A binder for this site on archaeal peptidyl-tRNA hydrolase had to cover a helical surface where glycines and alanines lie beside larger nonpolar side chains, with lysines, a glutamine and a glutamate nearby. The chemical problem was to fit that uneven surface closely while leaving its polar groups either a partner or access to water.

The target sequence was: MGVVKVGDIGETKLVCIINQSLKMGKGKLAAQVGHASVSASMKLLSKDPEIFELWTAQGQRKVVLKSQSVDEIKEILKKAESAGLNIIKIHDAGRTQIPAGSLTVGAIGPAGEAELDELTGHLKLL

The starting design, a minibinder of 78 residues, was: SKQAEDDAAILRLLQNTLDLVFRAVGIGDNPPPELARDIREFDQAVRDKDVPRAMELWGKIIAVRSRLPDGPPYNDNQ

Predicted structure:
Amino acid sequence: MGVVKVGDIGETKLVCIINQSLKMGKGKLAAQVGHASVSASMKLLSKDPEIFELWTAQGQRKVVLKSQSVDEIKEILKKAESAGLNIIKIHDAGRTQIPAGSLTVGAIGPAGEAELDELTGHLKLL
Amino acid sequence: SKQAEDDAAILRLLQNTLDLVFRAVGIGDNPPPELARDIREFDQAVRDKDVPRAMELWGKIIAVRSRLPDGPPYNDNQ
């Protein structure tokens, strides 16, 4: 089994992918990104604290991308998880105009930028 | 210590993500009194380096803010 060493990762970031097909208002969108960011970061700290610490030392860079396709987001998350990357799914609680349980944000990382770009580099910034 | 450094990083993350939310959508003209109180208690929890309490208050603040009136859909109407 390979061990991911801090010195081998390079630049790190956290990627959040917004499900833009849901047409969330600004307040809901911001809250969901906040949830995704904190949840992914805390999960990573529990599992791979050295990567969390590197990301923190580099300034905790966060990148918000968008996709019009929930299926695209799910496929990217499935590939990321299969590659051993930390992922988080945030679903809506059903208090807005969107259906309860809808996937609102998928997050990947924090992790190496090069590996994240292989998965998400085709997506546009929000 | 390593734990103290991790705690500081978590507290900074919580503060920065709150700043992100409020810079994006503001706090509103007439925020509920509970929101103002929870923000003050969050700031105190950060000063106390009380990570579990800061995280609890962070969650309450975000939940309340998500229920306040939304702005336009995110599809930037410029």
């Amino acid at each position: 089994m390979g061990v991911v060493k801090v010195g081998d990762i390079g630049e790190t970031k956290l990627v959040c992918i917004i499900n833009q097909s849901l047409k969330m208002g600004k307040g809901k969108l911001a809250a969901q990104v906040g949830h995704a960011s904190v949840s992914a970061s805390m999960k990573l700290l529990s599992k791979d604290p050295e990567i969390f610490e590197l990301w923190t030392a580099q300034g905790q860079r966060k990148v918000v991308l968008k996709s019009q396709s929930v299926d695209e987001i799910k496929e990217i998350l499935k590939k990321a998880e299969s590659a051993g990357l930390n992922i988080i799914k945030i679903h809506d609680a059903g208090r807005t105009q969107i259906p309860a349980g809808s996937l609102t944000v998928g997050a990947i990382g924090p992790a190496g930028e090069a590996e994240l770009d292989e998965l998400t580099g085709h997506l546009k910034l929000l | 210590s390593k734990q103290a450094e991790d705690d500081a990083a978590i507290l900074r993350l919580l503060q920065n993500t709150l700043d992100l939310v409020f810079r994006a959508v503001g706090i509103g003209d007439n925020p509920p009194p509970e929101l103002a109180r929870d923000i003050r208690e969050f700031d105190q929890a950060v000063r106390d380096k009380d990570v579990p309490r800061a995280m609890e208050l962070w969650g309450k603040i975000i939940a309340v803010r998500s229920r306040l009136p939304d702005g336009p859909p995110y599809n930037d109407n410029q």

All structures and outcomes described here were computed, and none was measured in an experiment. In the starting model, the binder's first helix ran from target E53 and F52, past V38, to A30 and K26. Its third helix lay against target A31, G34, H35 and V38, and the loop after it reached target L29 and L126. Each candidate made one replacement in the best design so far and was compared with it.

The first candidate carried T17Q, in the first helix, where the threonine rested against target V38. Predicted binding stayed about the same. The glutamine kept that contact and reached target S37 and K62, but binder A9 lost its backbone hydrogen bond to target Q60, and binder I62 lost contact with target H35. The gains and losses may have offset each other.

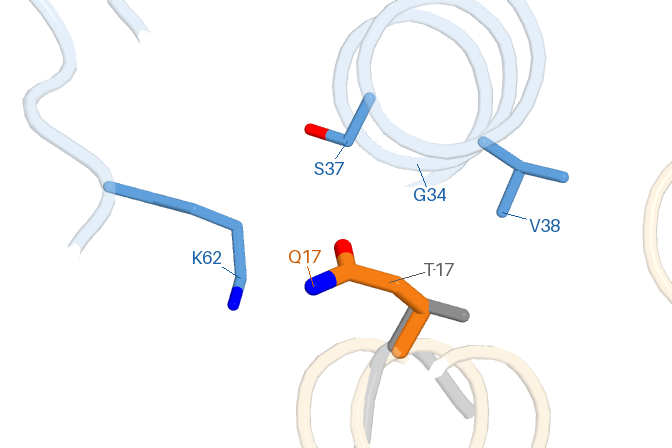
T17Q is shown with the old side chain in gray, the new one in orange, and target G34, S37, V38 and K62 in blue. Throughout, dashed lines are the polar contacts of just the one model drawn; the text follows the consensus of the predictions, so the two can differ.

A9N changed a first-helix alanine that touched target F52 and T56 and made the backbone hydrogen bond to Q60. It was predicted to leave binding essentially unchanged. Asparagine kept the packing but lost the hydrogen bond, while binder L13 gained target M42 and binder T17 gained target G34, possibly in compensation.

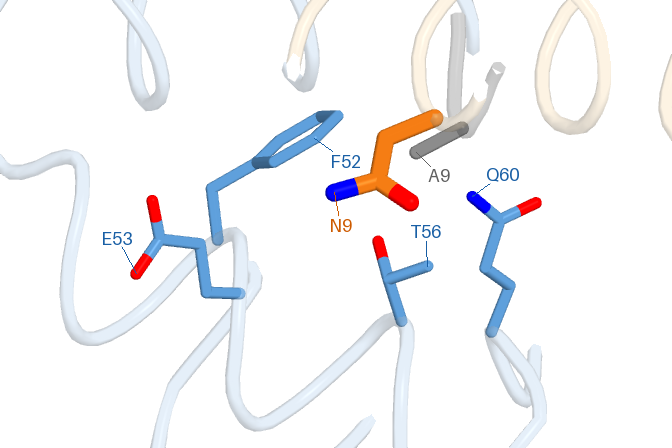
A9N is shown with target F52, E53, T56 and Q60.

In the binder's closing loop, N75L replaced an asparagine that only grazed target Q20. The modelled effect on binding was negligible. Leucine found no lasting contact, so its nonpolar surface probably had nothing to cover.

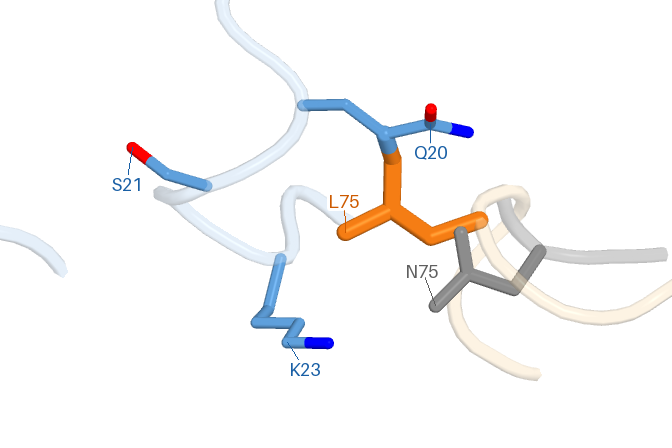
N75L appears with target Q20, S21 and K23.

I10L exchanged a first-helix isoleucine, seated against target M42 and L45, for its isomer. Binding was predicted to hold about level. Leucine only brushed target M42 and F52, and binder T17 lost target V38. These thinner contacts did not explain the even result.

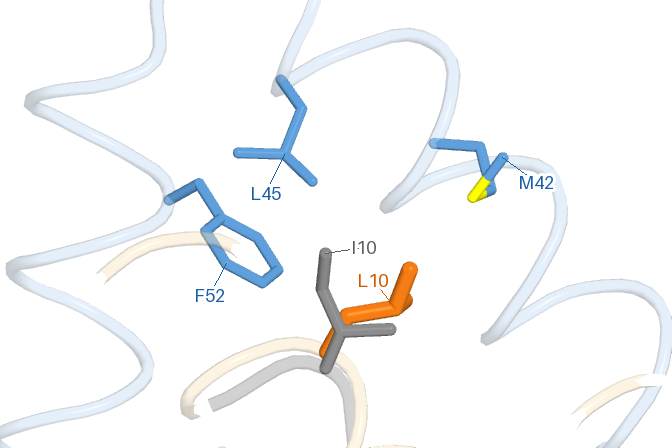
I10L is drawn with target M42, L45 and F52.

Further along that helix, N16H replaced an asparagine in faint contact with target Q60. This made no appreciable difference to predicted binding. Histidine touched target Q60 and K62 only lightly, and binder T17 gained target G34, which suggested that one marginal residue had been traded for another.

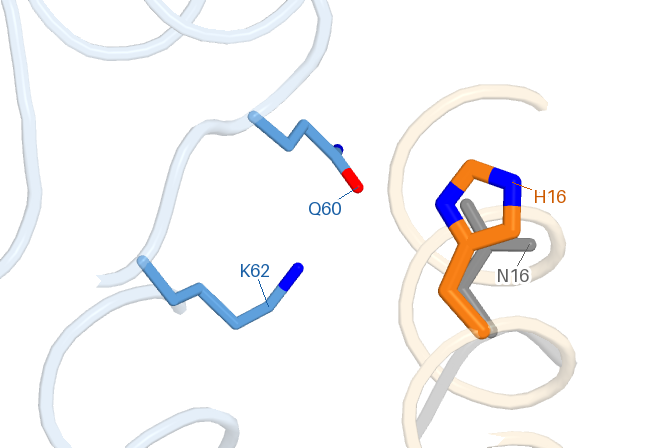
N16H is shown beside target Q60 and K62.

A24I enlarged an alanine near the end of the first helix that scarcely reached target K26 and A30. The replacement was predicted to boost binding greatly, and this candidate succeeded the starting design as the best design so far. Isoleucine settled against target A30 and V33. Elsewhere, binder L20 gained target K62 and V64, and binder L13 gained target M42. The larger nonpolar side chain probably filled space that alanine had left empty, and may have helped seat the rest of the helix.

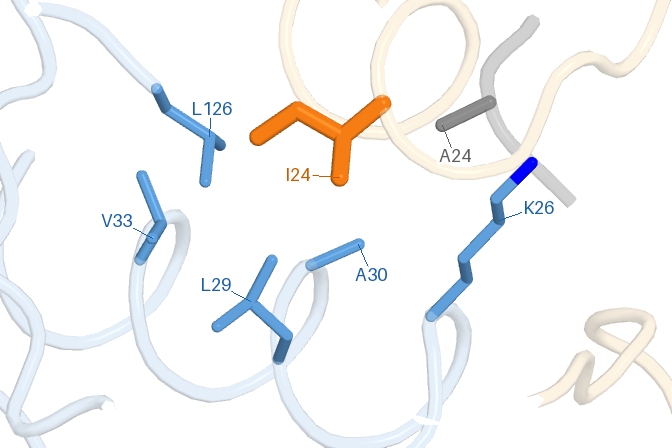
A24I appears with target K26, L29, A30, V33 and L126.

With I24 in the binder, D6I removed a first-helix aspartate that lay near the like charge of target E53. Predicted binding hardly moved. Isoleucine made only glancing contact with target L45, and binder D70 lost a hydrogen bond to the backbone of target G27. The repulsion may have been mild to begin with, since water screens exposed charges.

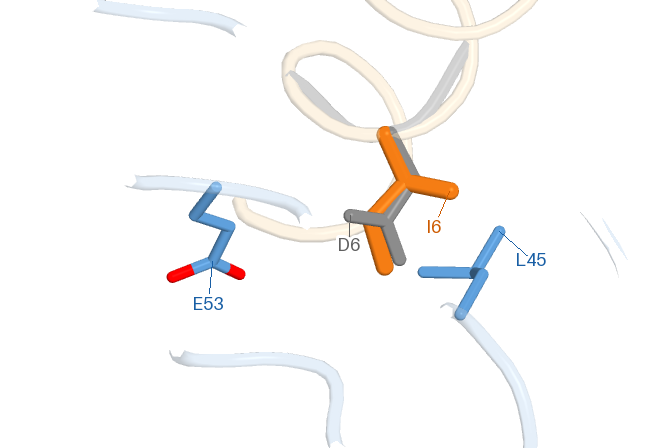
D6I is drawn with target L45 and E53.

L13V shortened a leucine in the middle of the first helix that touched target S41, M42 and W55 and made a backbone hydrogen bond to Q60. The candidate was predicted to bind about as well as its parent. Valine retained all of these and added target V38 and F52, so a smaller nonpolar residue apparently served this pocket too.

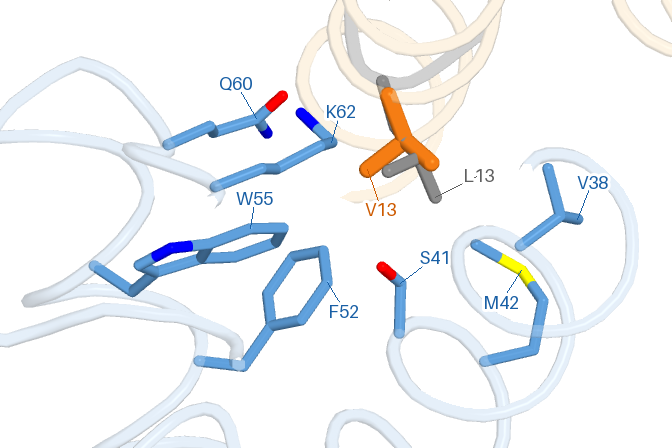
L13V is shown among target V38, S41, M42, F52, W55, Q60 and K62.

I10F put an aromatic ring where the binder's isoleucine met target M42 and L45. It was predicted to impair binding severely. Phenylalanine kept only target M42, and binder L13 lost its own contact with that methionine, although binder I24 gained target L29. Because leucine had been tolerated here despite sparse contacts, the likelier cause was the bulk and rigidity of the ring, more than the loss of target L45.

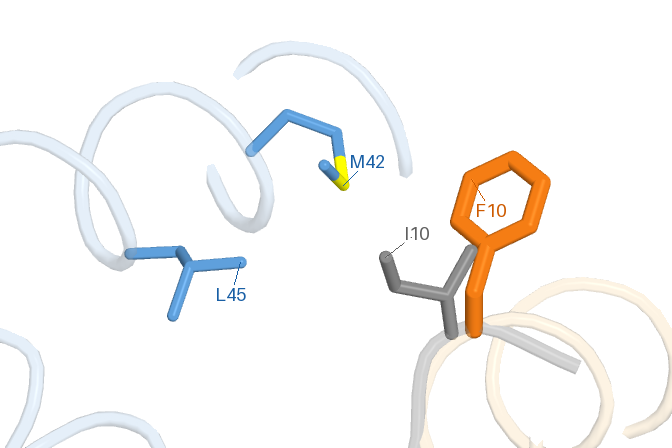
I10F appears beside target M42 and L45.

L13I moved the branch point of the binder leucine that lay against target S41, M42 and W55. No real change in binding was predicted. Isoleucine contacted target V38, S41 and F52, and binder A9 gained target L45 but lost its hydrogen bond to Q60. Target E53 lost both its salt bridge with binder K2 and its unfavorable proximity to binder D6. As with valine, the pocket seemed to accept another aliphatic shape.

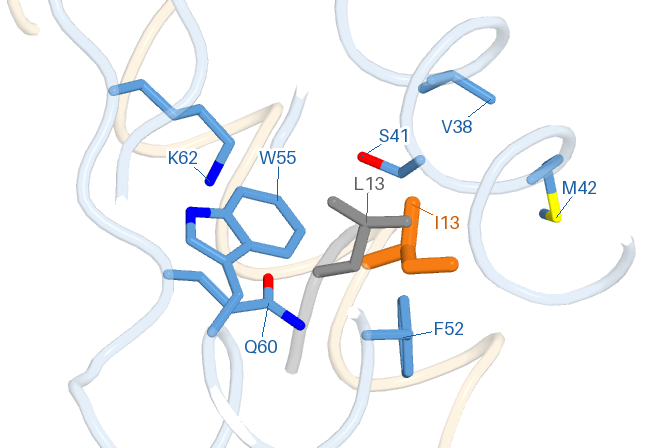
L13I is drawn among target V38, S41, M42, F52, W55, Q60 and K62.

On the third helix, W58F replaced a tryptophan that covered target G34, H35 and V38. This was predicted to improve binding, and it was carried forward alongside A24I. Phenylalanine kept target G34 and V38 but gave up H35. Binder I24 gained target L29, binder L68 gained target A31, and binder D70 formed a hydrogen bond to the backbone of target K28, while binder L13 lost target M42. The smaller ring may have let other parts of the binder settle closer.

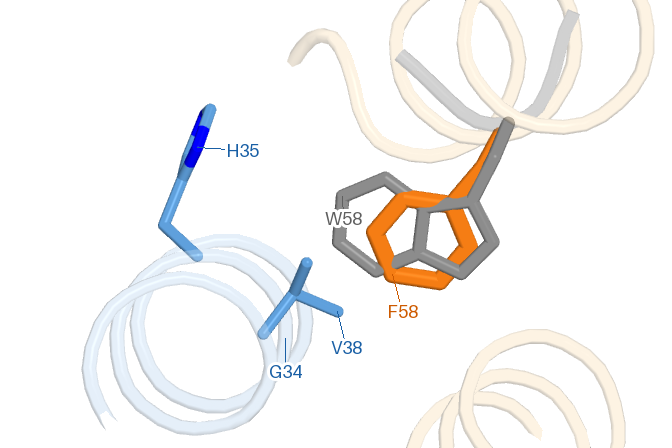
W58F is shown with target G34, H35 and V38.

L13K placed a lysine where the binder's leucine now contacted target V38, S41 and W55, with a backbone hydrogen bond to Q60. The replacement was predicted to diminish binding sharply. The binder could no longer be placed reliably on the target, so no new contacts could be assigned. Since leucine, valine and isoleucine had all been accepted, the probable cause was the cost of stripping water from a charge in a largely nonpolar pocket.

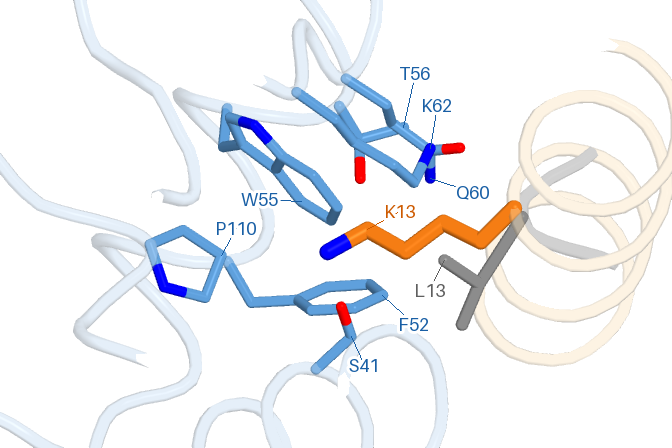
The L13K variant is laid onto the earlier design's pose, with target S41, F52, W55, T56, Q60, K62 and P110.

V21L lengthened a first-helix valine that sat against target A30. This candidate was predicted to impair binding. Leucine reached target V33 and G34 as well as A30, binder V25 gained target K26, and binder D70 gained target G25. However, binder T17 lost target G34 and V38, and binder L20 lost target V33. The longer side chain may have propped the helix away, gaining contact at its neighbors' expense.

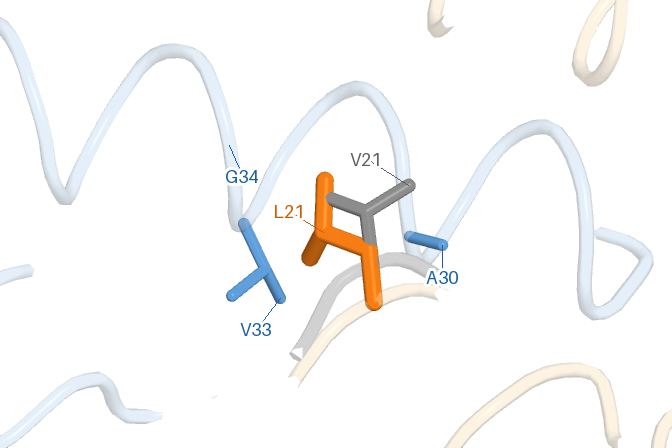
V21L appears with target A30, V33 and G34.

Y74D replaced a binder loop tyrosine that lay against target K26, L29 and L126 and shared a backbone hydrogen bond with target M24. Predicted binding was about the same. Aspartate only skimmed target K26, and binder L20, L68 and P73 lost target V33, A31 and K23, respectively. The contacts did not explain why these losses cost so little.

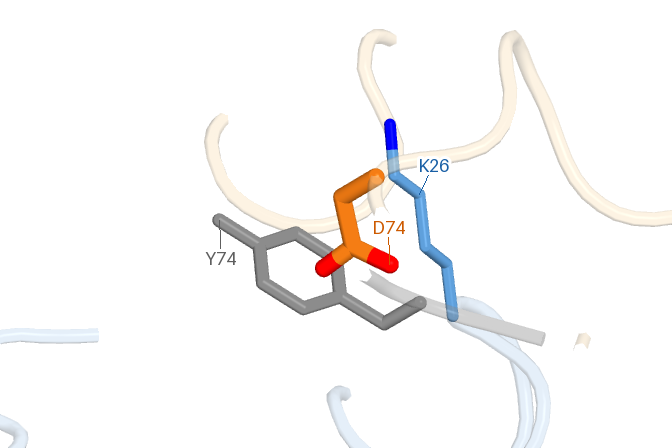
Y74D is shown with target K26, the old binder laid onto the new pose.

R65V changed a third-helix arginine that made only slight contact with target R95. It was predicted to boost binding, and it joined A24I and W58F in the best design so far. Valine rested on target G27, and binder V25 gained target K26. Binder L68 lost target A31, and binder P69 and D70 lost their hydrogen bonds to the backbone of target G27 and K28. Glycine leaves the main chain exposed, and a compact nonpolar residue plausibly suited that spot better than a long, positive one near the target's lysines.

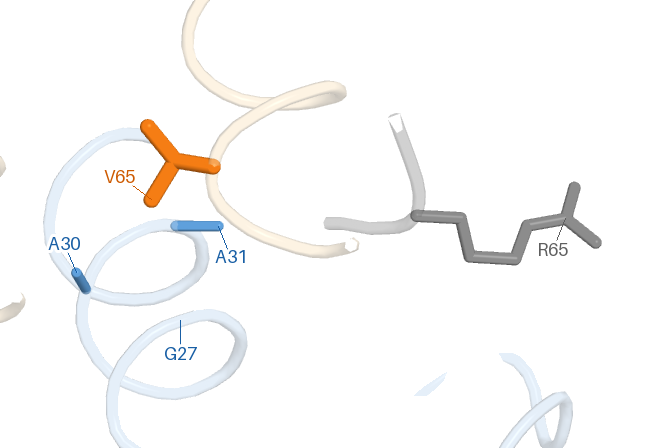
R65V is drawn with target G27, A30 and A31, the old binder laid onto the new pose.

At the next binder position, S66A removed the hydroxyl of a serine lying just within reach of target G27, K28 and A31. Binding was predicted to be unaffected. Alanine made the same faint contacts, suggesting that the hydroxyl had contributed little.

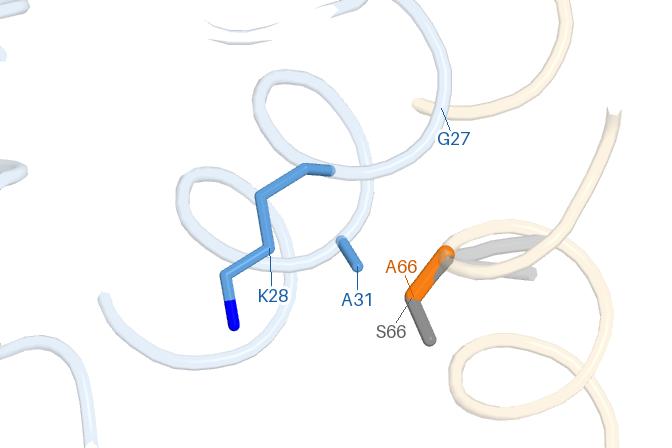
S66A appears with target G27, K28 and A31.

R12L replaced a first-helix arginine that grazed target T56 and Q60. It left predicted binding much as it was. Leucine lay more firmly against target Q60, but covering a polar side chain with a nonpolar one probably offered little gain.

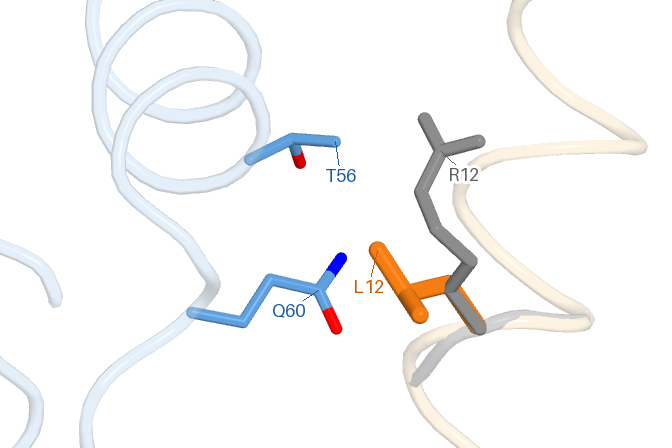
R12L is shown beside target T56 and Q60.

The best design overall combined A24I, W58F and R65V, which together were predicted to improve binding greatly over the start. Its interface was modelled with confidence, and its sequence was: SKQAEDDAAILRLLQNTLDLVFRIVGIGDNPPPELARDIREFDQAVRDKDVPRAMELFGKIIAVVSRLPDGPPYNDNQ

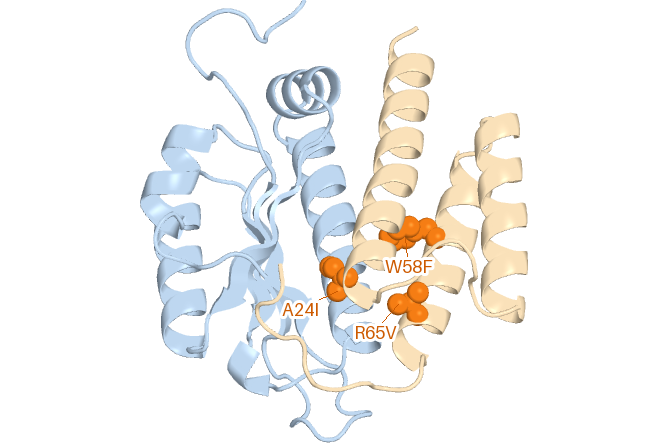
The whole final complex is shown with the target in pale blue, the binder in pale orange, and the side chains changed by A24I, W58F and R65V as orange spheres.

The predictions favored a binder whose first and third helices presented nonpolar side chains sized to the surface beneath them. The largest gain came from isoleucine at binder position 24, which in the final model touched target L29, A30, V33 and L126. Phenylalanine was preferred to tryptophan at position 58, over target G34 and V38, and valine to arginine at 65, over target G27. Binder position 10 suited isoleucine or leucine near target M42, position 13 took leucine, valine or isoleucine near target S41, and position 21 did better with valine against target A30.

The replacements to avoid, by the same predictions, were a bulky ring at binder position 10, a lysine in the pocket at 13 and the longer leucine at 21. Those tried at binder positions 6, 9, 12, 16, 17, 66, 74 and 75 made little difference. Extra contacts alone did not ensure better predicted binding, which appeared to depend on filling open nonpolar space without unseating neighboring residues.